How does a small protein grip a surface where greasy side chains lie among charged ones? Covering leucine and isoleucine pays by releasing water, but burying a neighbouring lysine, arginine or aspartate is costly unless it finds a polar partner. That is the problem posed by this strand-and-helix face of small ribosomal subunit protein eS24, from a Candidatus Bathyarchaeota archaeon. The binder is a nanobody, with three variable loops called CDR1, CDR2 and CDR3. All structures and binding outcomes here are computed predictions, not measurements.

The target: MKFEVKIMDTKRNDLLRRNEVFFIVSHNGPTPSRIEIREKLANLLRIDVDRVYIVRMKTMTGARNTKGEAHIYDSPEQAKAIEPKHIIARNTPQKEEGEK

The starting nanobody: QVQLVESGGGLVQPGRSLRLSCAASGYSIGSKLTAWYRQAPGKQRELVASILPGVPPKYADSVKGRFTISRDNGKNTVYLQMNSLKPEDTAVYYCNVLLNHYWGQGTQVTVSS

Backbone model:
């Protein structure tokens, strides 16, 4: 399944050593998972996926567009120190999707 | 009102260097995704380099190792250092902020004997 991710805005949070990235996903089928979008963002920016966490997603306009926000930390260690554990869990691949 | 002003283009011989500047006014660009694009005659505009705080800069394959993007937050300015210039680098170079919202007027770079 193909989808496109467009970065609409970025904000720097120097206190938490992260970028706060606002994006839109355009898709023809079902909304892509957090895991798929996370990997796409990491690939677009050529960074370690362990630095990227999808924190919000909302499908808009008949499920063809999804708006979201990601936190991109300066390092995986910074992410683990700062990002809430439930957000980390939602962004961690599992052998089966749970309550996601 | 946001203005982006590119400078530093010119006519140079192959193998020489140029440094492009993009000075922004009316908007702080230090926290924003900022990029250099170029467009040669008859070609589509292509990404040359991009920069975001804490993220390694991204470069087109054709310029890796020769070009360096950087920023000076105190001057609200982004730079493109272009070394070992080749005739195929000839293009108008554009500064861009937020991928599609703010573009400069462009600065011509011509690499020719």
């Amino acid at each position: 399944m193909k989808f496109e991710v467009k970065i609409m805005d970025t904000k720097r949070n120097d206190l938490l050593r992260r970028n706060e990235v606002f994006f839109i996903v355009s898709h023809n089928g079902p909304t892509p998972s957090r895991i798929e979008i996370r990997e796409k963002l990491a690939n677009l920016l050529r960074i370690d996926v362990d630095r990227v966490y999808i924190v919000r997603m909302k499908t808009m306009t008949g499920a063809r567009n999804t708006k979201g926000e990601a936190h991109i930390y300066d390092s995986p260690e910074q992410a683990k120190a700062i990002e809430p554990k439930h957000i980390i869990a939602r962004n961690t691949p599992q052998k089966e999707e749970g309550e996601k | 009102q946001v203005q982006l002003v590119e400078s530093g283009g010119g006519l140079v011989q192959p193998g020489r260097s140029l440094r492009l500047s993009c000075a922004a006014s009316g908007y702080s660009i230090g926290s924003k995704l900022t990029a250099w694009y170029r467009q040669a005659p008859g070609k589509q505009r292509e990404l040359v380099a991009s920069i975001l705080p804490g993220v390694p800069p991204k470069y087109a394959d054709s310029v890796k190792g020769r070009f360096t993007i950087s920023r000076d937050n105190g001057k609200n300015t982004v730079y493109l250092q272009m070394n070992s210039l080749k005739p195929e680098d000839t293009a108008v170079y554009y500064c861009n902020v937020l991928l599609n919202h703010y573009w400069g007027q462009g600065t011509q770079v011509t690499v020719s004997s």

Numbering runs sequentially along each chain, not by an antibody scheme. Each variant is built on the running best and compared with it. Initially that is the starting nanobody, which cannot be placed reliably on the target, so its residues have no known contacts.

Is predicted binding lower or higher after S31W, in CDR1? Lower. Tryptophan replaces a small hydroxyl-bearing side chain with a broad ring, but the binder still has no dependable position, so no contact explains the drop.

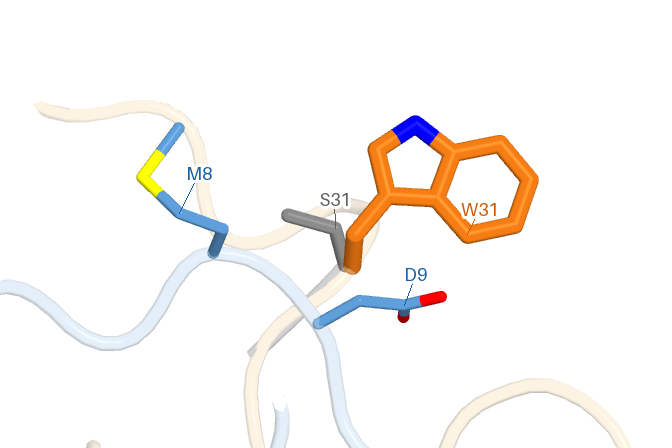
S31W near the target's Met8 and Asp9, with the old side chain gray, the new one orange and target residues blue. These views use one predicted model apiece and draw its polar contacts as dashes; the discussion ignores those that don't recur across predictions.

Does the V55I variant, altered in CDR2, lose predicted affinity? No, affinity is about preserved. The slightly longer side chain rests against the target's Ile47, a natural hydrophobic pairing, but brings no clear gain and is not kept.

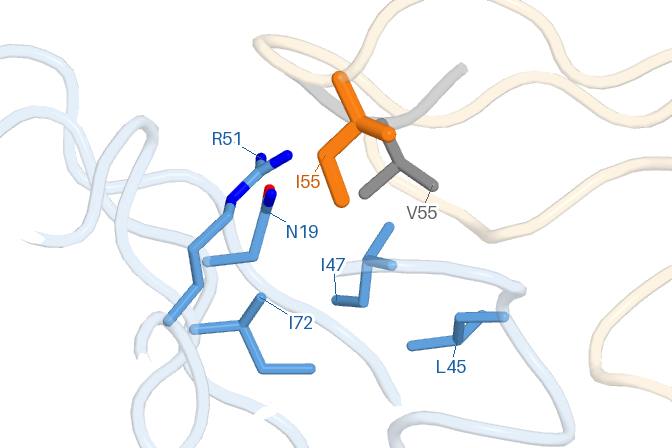
V55I with the target's Asn19, Leu45, Ile47, Arg51 and Ile72.

If the running best acquired G54D + P56L in CDR2 and L98T in CDR3, which way would modelled binding move? Downward, most likely. Replacing glycine and proline alters the shapes a loop can take, but with no settled placement and three simultaneous mutations, none can be blamed.

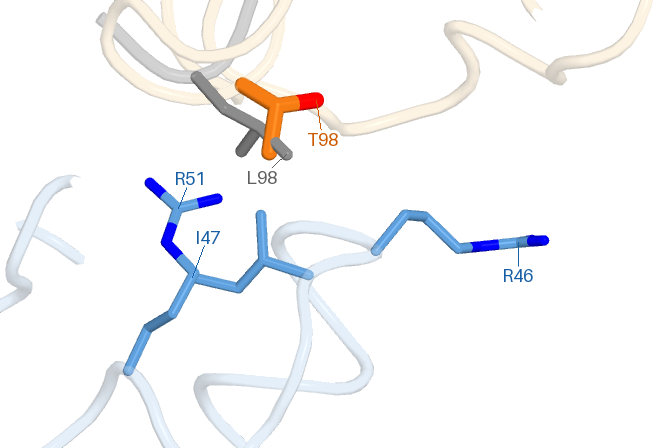
L98T beside the target's Arg46, Ile47 and Arg51.

True or false: with K32Q in CDR1, the binder is predicted to bind less well than the running best. True. Glutamine can still form hydrogen bonds but lacks lysine's positive charge, which may matter, although the model is too uncertain to show why.

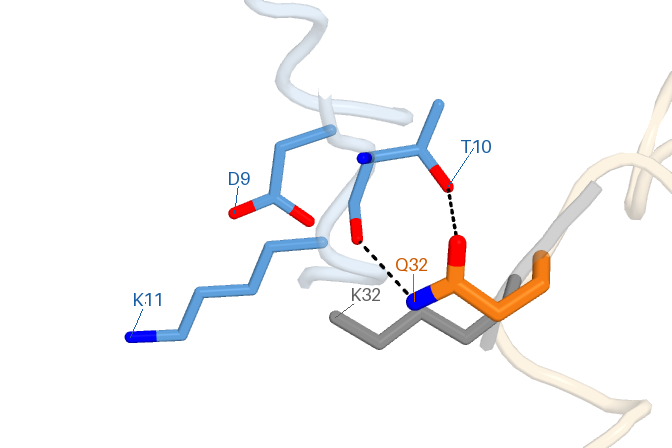
K32Q beside the target's Asp9, Thr10 and Lys11.

True or false: K32S + G54D + V55I, spanning CDR1 and CDR2, would cost some predicted binding. True, binding is lost, and the placement stays unresolved. This variant also removes the binder's Lys32, though the accompanying mutations cloud the comparison.

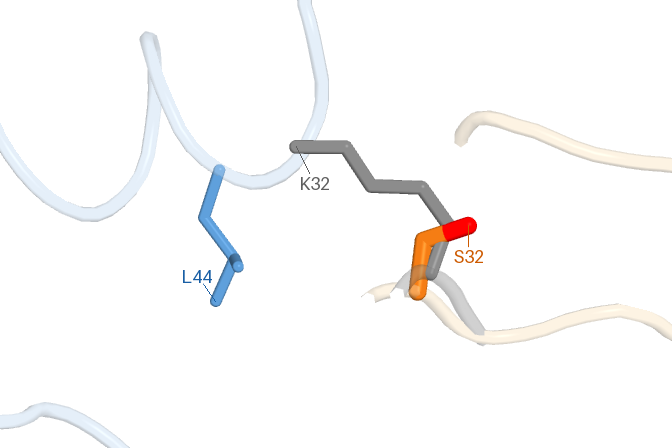
K32S near the target's Leu44.

Is computed binding lower or higher after V55M in CDR2 and L98Q + L99W in CDR3? Lower. Two adjacent leucines give way to a polar amide and a bulky ring, and no trustworthy contacts emerge to say whether either is responsible.

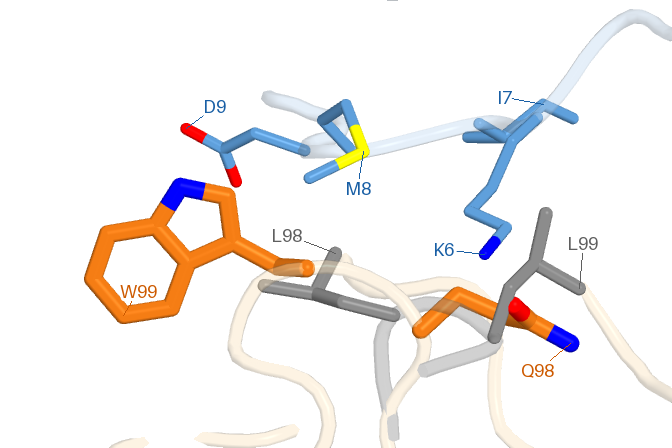
L99W and L98Q with the target's Lys6, Ile7, Met8 and Asp9.

Does the L52T + L98I + L99Y variant, which replaces one CDR2 leucine and the same CDR3 pair, lose predicted affinity? Yes, affinity is lost. Threonine and isoleucine branch nearer the backbone than leucine, and tyrosine is larger, but the uncertain model cannot separate their effects.

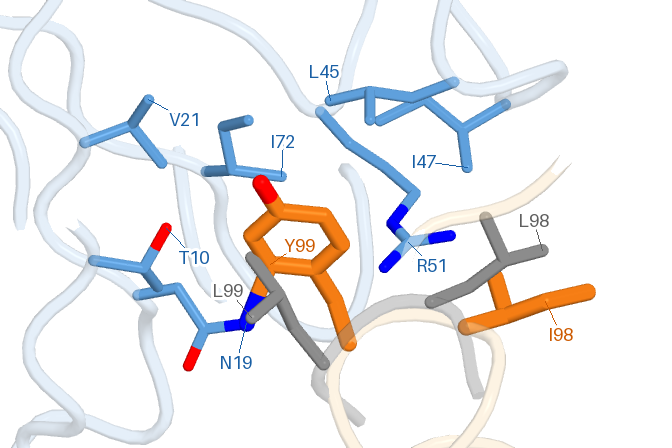
L99Y and L98I with target residues including Thr10, Leu45, Ile47 and Ile72.

Suppose the running best acquired L98R alone, in CDR3: where would modelled binding go? Downward, most likely. Again there are no reliable contacts. Every substitution tried here has been part of a weaker variant, which suggests that leucine suits the position.

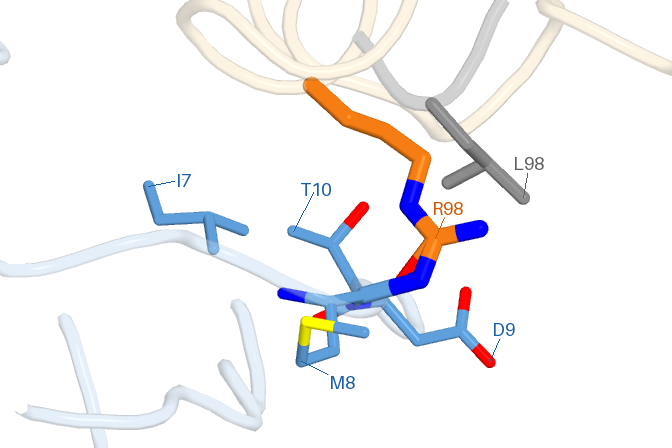
L98R beside the target's Ile7, Met8, Asp9 and Thr10.

True or false: with L52Q in CDR2, predicted binding falls short of the running best. True, it binds less well in the model. Glutamine is similar in size but polar, so lost hydrophobic surface is a possible cause, with no firm structure to confirm it.

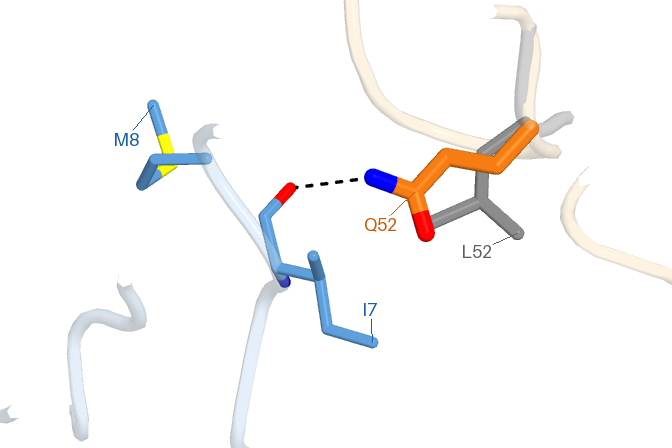
L52Q near the target's Ile7 and Met8.

True or false: Y27R + S31R in CDR1 plus L52P in CDR2 would cost some computed binding. True. The variant adds two positive charges and a backbone constraint, and its placement is too doubtful to tell which matters.

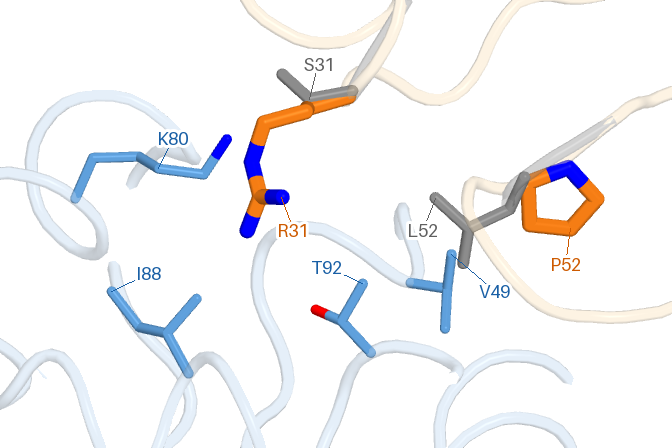
S31R and L52P with the target's Val49, Lys80, Ile88 and Thr92.

Is predicted binding lower or higher after L33T, in CDR1? Lower. Threonine is shorter and more polar, and would plausibly cover a greasy patch less well, though the binder again fails to settle.

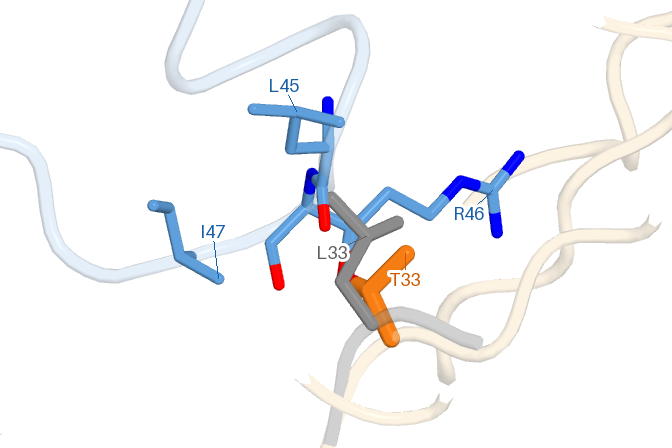
L33T beside the target's Leu45, Arg46 and Ile47.

Does the P53D variant, altered in CDR2, lose modelled affinity? Yes. Exchanging proline's rigid ring for an acid may loosen the loop, but no dependable contacts support that guess.

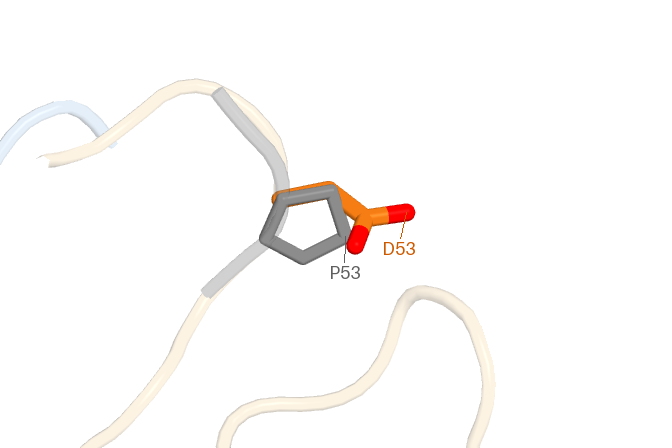
P53D, with no target residue close enough to be drawn.

If the running best acquired K58Y, in CDR2, which way would predicted binding move? Upward, by a large margin. The binder now takes a definite position, with Tyr58 lying against the target's Arg46. A lysine would tend to repel that arginine, whereas an aromatic ring offers a flat face to its charged group, which probably explains the gain. This variant becomes the running best.

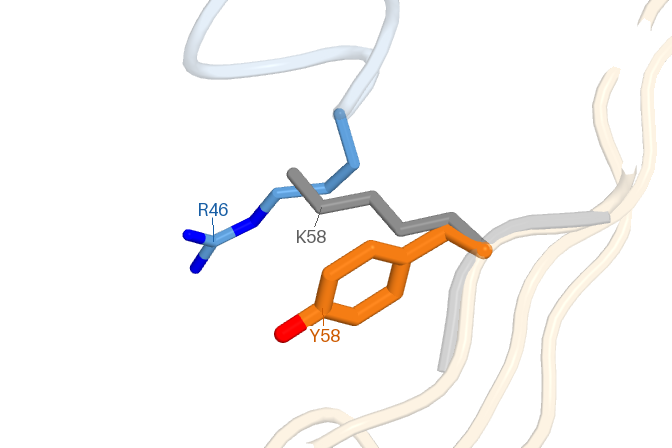
K58Y with the target's Arg46.

The binder's Leu99, in CDR3, now touches the target's Ile7. True or false: with L99I, predicted binding falls below the running best. True, and by a lot. Ile99 still meets Ile7, but other contacts shift. The binder's Leu52 leaves the target's Ile72, and two hydrogen bonds disappear: from the binder's Pro53 backbone to Arg12, and from its His101 to the Ile7 backbone. A new one from its Gly54 backbone to the target's Arg51 does not compensate. Moving the side chain's branch point may be enough to reseat the whole binder, so Leu99 stays.

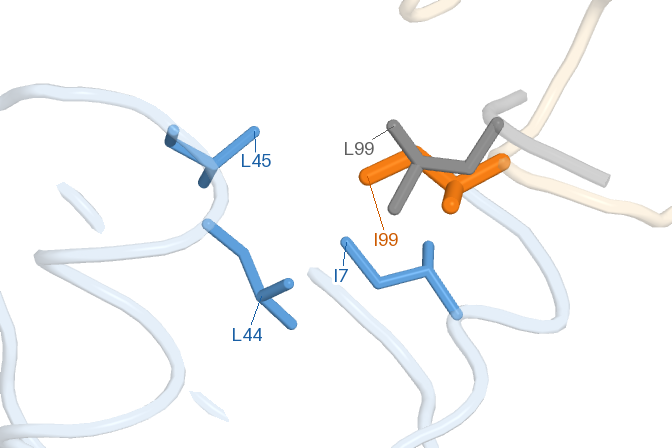
L99I among the target's Ile7, Leu44 and Leu45.

The binder's Val55, in CDR2, only grazes the target's Asn19, Ile47, Arg51, Ile72, Tyr73 and Asp74. True or false: V55I would now cost some predicted binding. False; it gains binding and becomes the running best. Ile55 settles against Ile47, although the binder's Leu52 loses its contact with Ile72. The same mutation made little difference earlier, so the extra carbon seems to pay only once Tyr58 helps hold the binder in place.

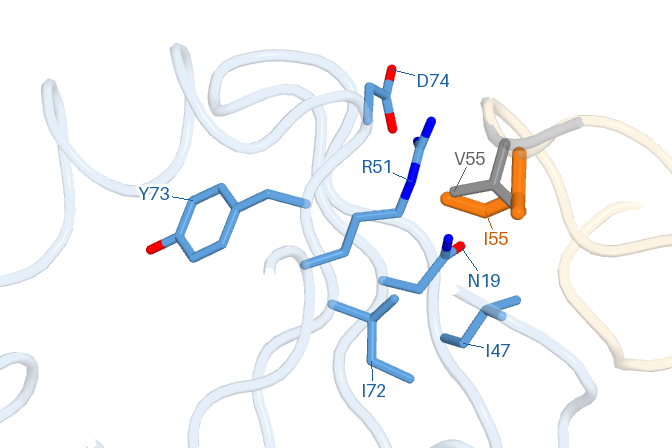
V55I with the target's Asn19, Ile47, Arg51, Ile72, Tyr73 and Asp74.

In CDR1, the binder's Ser31 touches the target's Arg12 and makes a backbone hydrogen bond to Thr10, while its Thr34 has no steady contact. In CDR3, His101 hydrogen-bonds to the target's Ile7 backbone and lies against Met8. Is predicted binding lower or higher after S31D + T34M + H101E? Much higher, and all three are kept. Asp31 retains serine's contacts, Met34 still has no steady partner, and Glu101 trades histidine's contacts for a salt bridge with the target's Lys6. The binder's Leu98 takes over from Leu99 against Ile7, and Ile55 leaves the target's Ile47. Placing acids near Lys6 and Arg12 is a plausible reason for the gain, but no variant isolates any of these mutations.

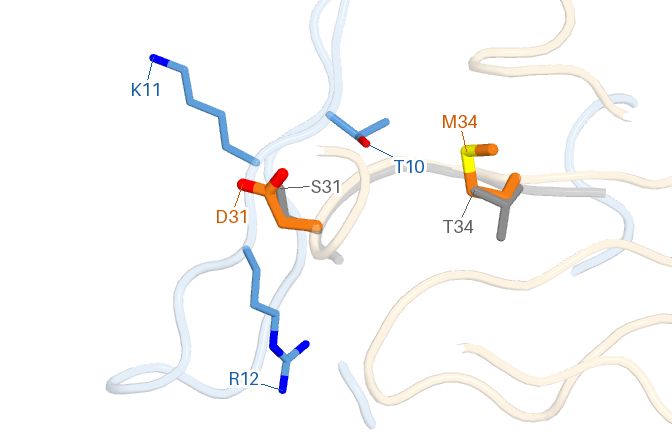
S31D and T34M with the target's Thr10, Lys11 and Arg12.

That variant is the best overall. It carries S31D + T34M + V55I + K58Y + H101E, has a confidently modelled interface, and is predicted to bind far better than the start.

Its sequence: QVQLVESGGGLVQPGRSLRLSCAASGYSIGDKLMAWYRQAPGKQRELVASILPGIPPYYADSVKGRFTISRDNGKNTVYLQMNSLKPEDTAVYYCNVLLNEYWGQGTQVTVSS

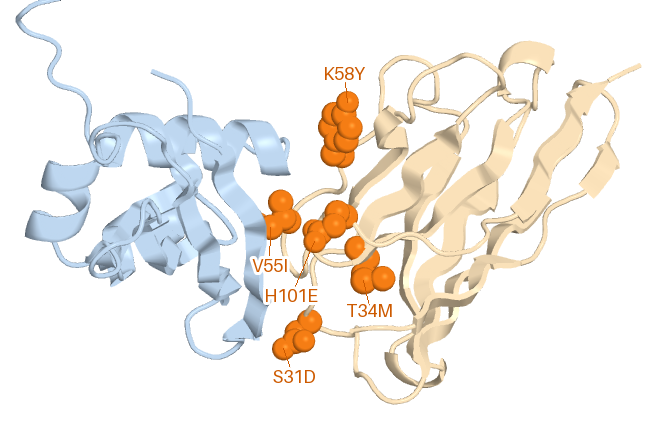
The final complex, with the target pale blue, the binder pale orange and side chains that differ from the start as orange spheres.

So what does this target want? The predictions favor an aromatic side chain at binder position 58, where tyrosine both covers and hydrogen-bonds to the target's Arg46, with the framework's Leu47 alongside. Along the target's strand they favor complementary charges: the binder's Glu101 pairs with Lys6, its Lys32 pairs with Asp9, and its Asp31 lies against Arg12. Backbone hydrogen bonds fasten this edge, joining binder residues 31 to 33 to the target's Thr10, and Pro53 to Arg12 and Asn19.

Leucines supply the hydrophobic cover. The binder's Leu33 meets the target's Leu45, its Leu52 meets Thr10 and Asn19, its Leu98 meets Ile7, Asp9 and Thr10, and its Leu99 meets Leu44. Isoleucine at 55 helped once Tyr58 was present, though its contact does not survive in the final model.

The predictions argue against lysine at 58, tryptophan at 31, removing Lys32 or Pro53, and polar replacements at 33, 52 or 98, although most of those comparisons come from poorly placed models. The clearest warning is at 99, where even leucine's isomer is predicted to cost a great deal of binding.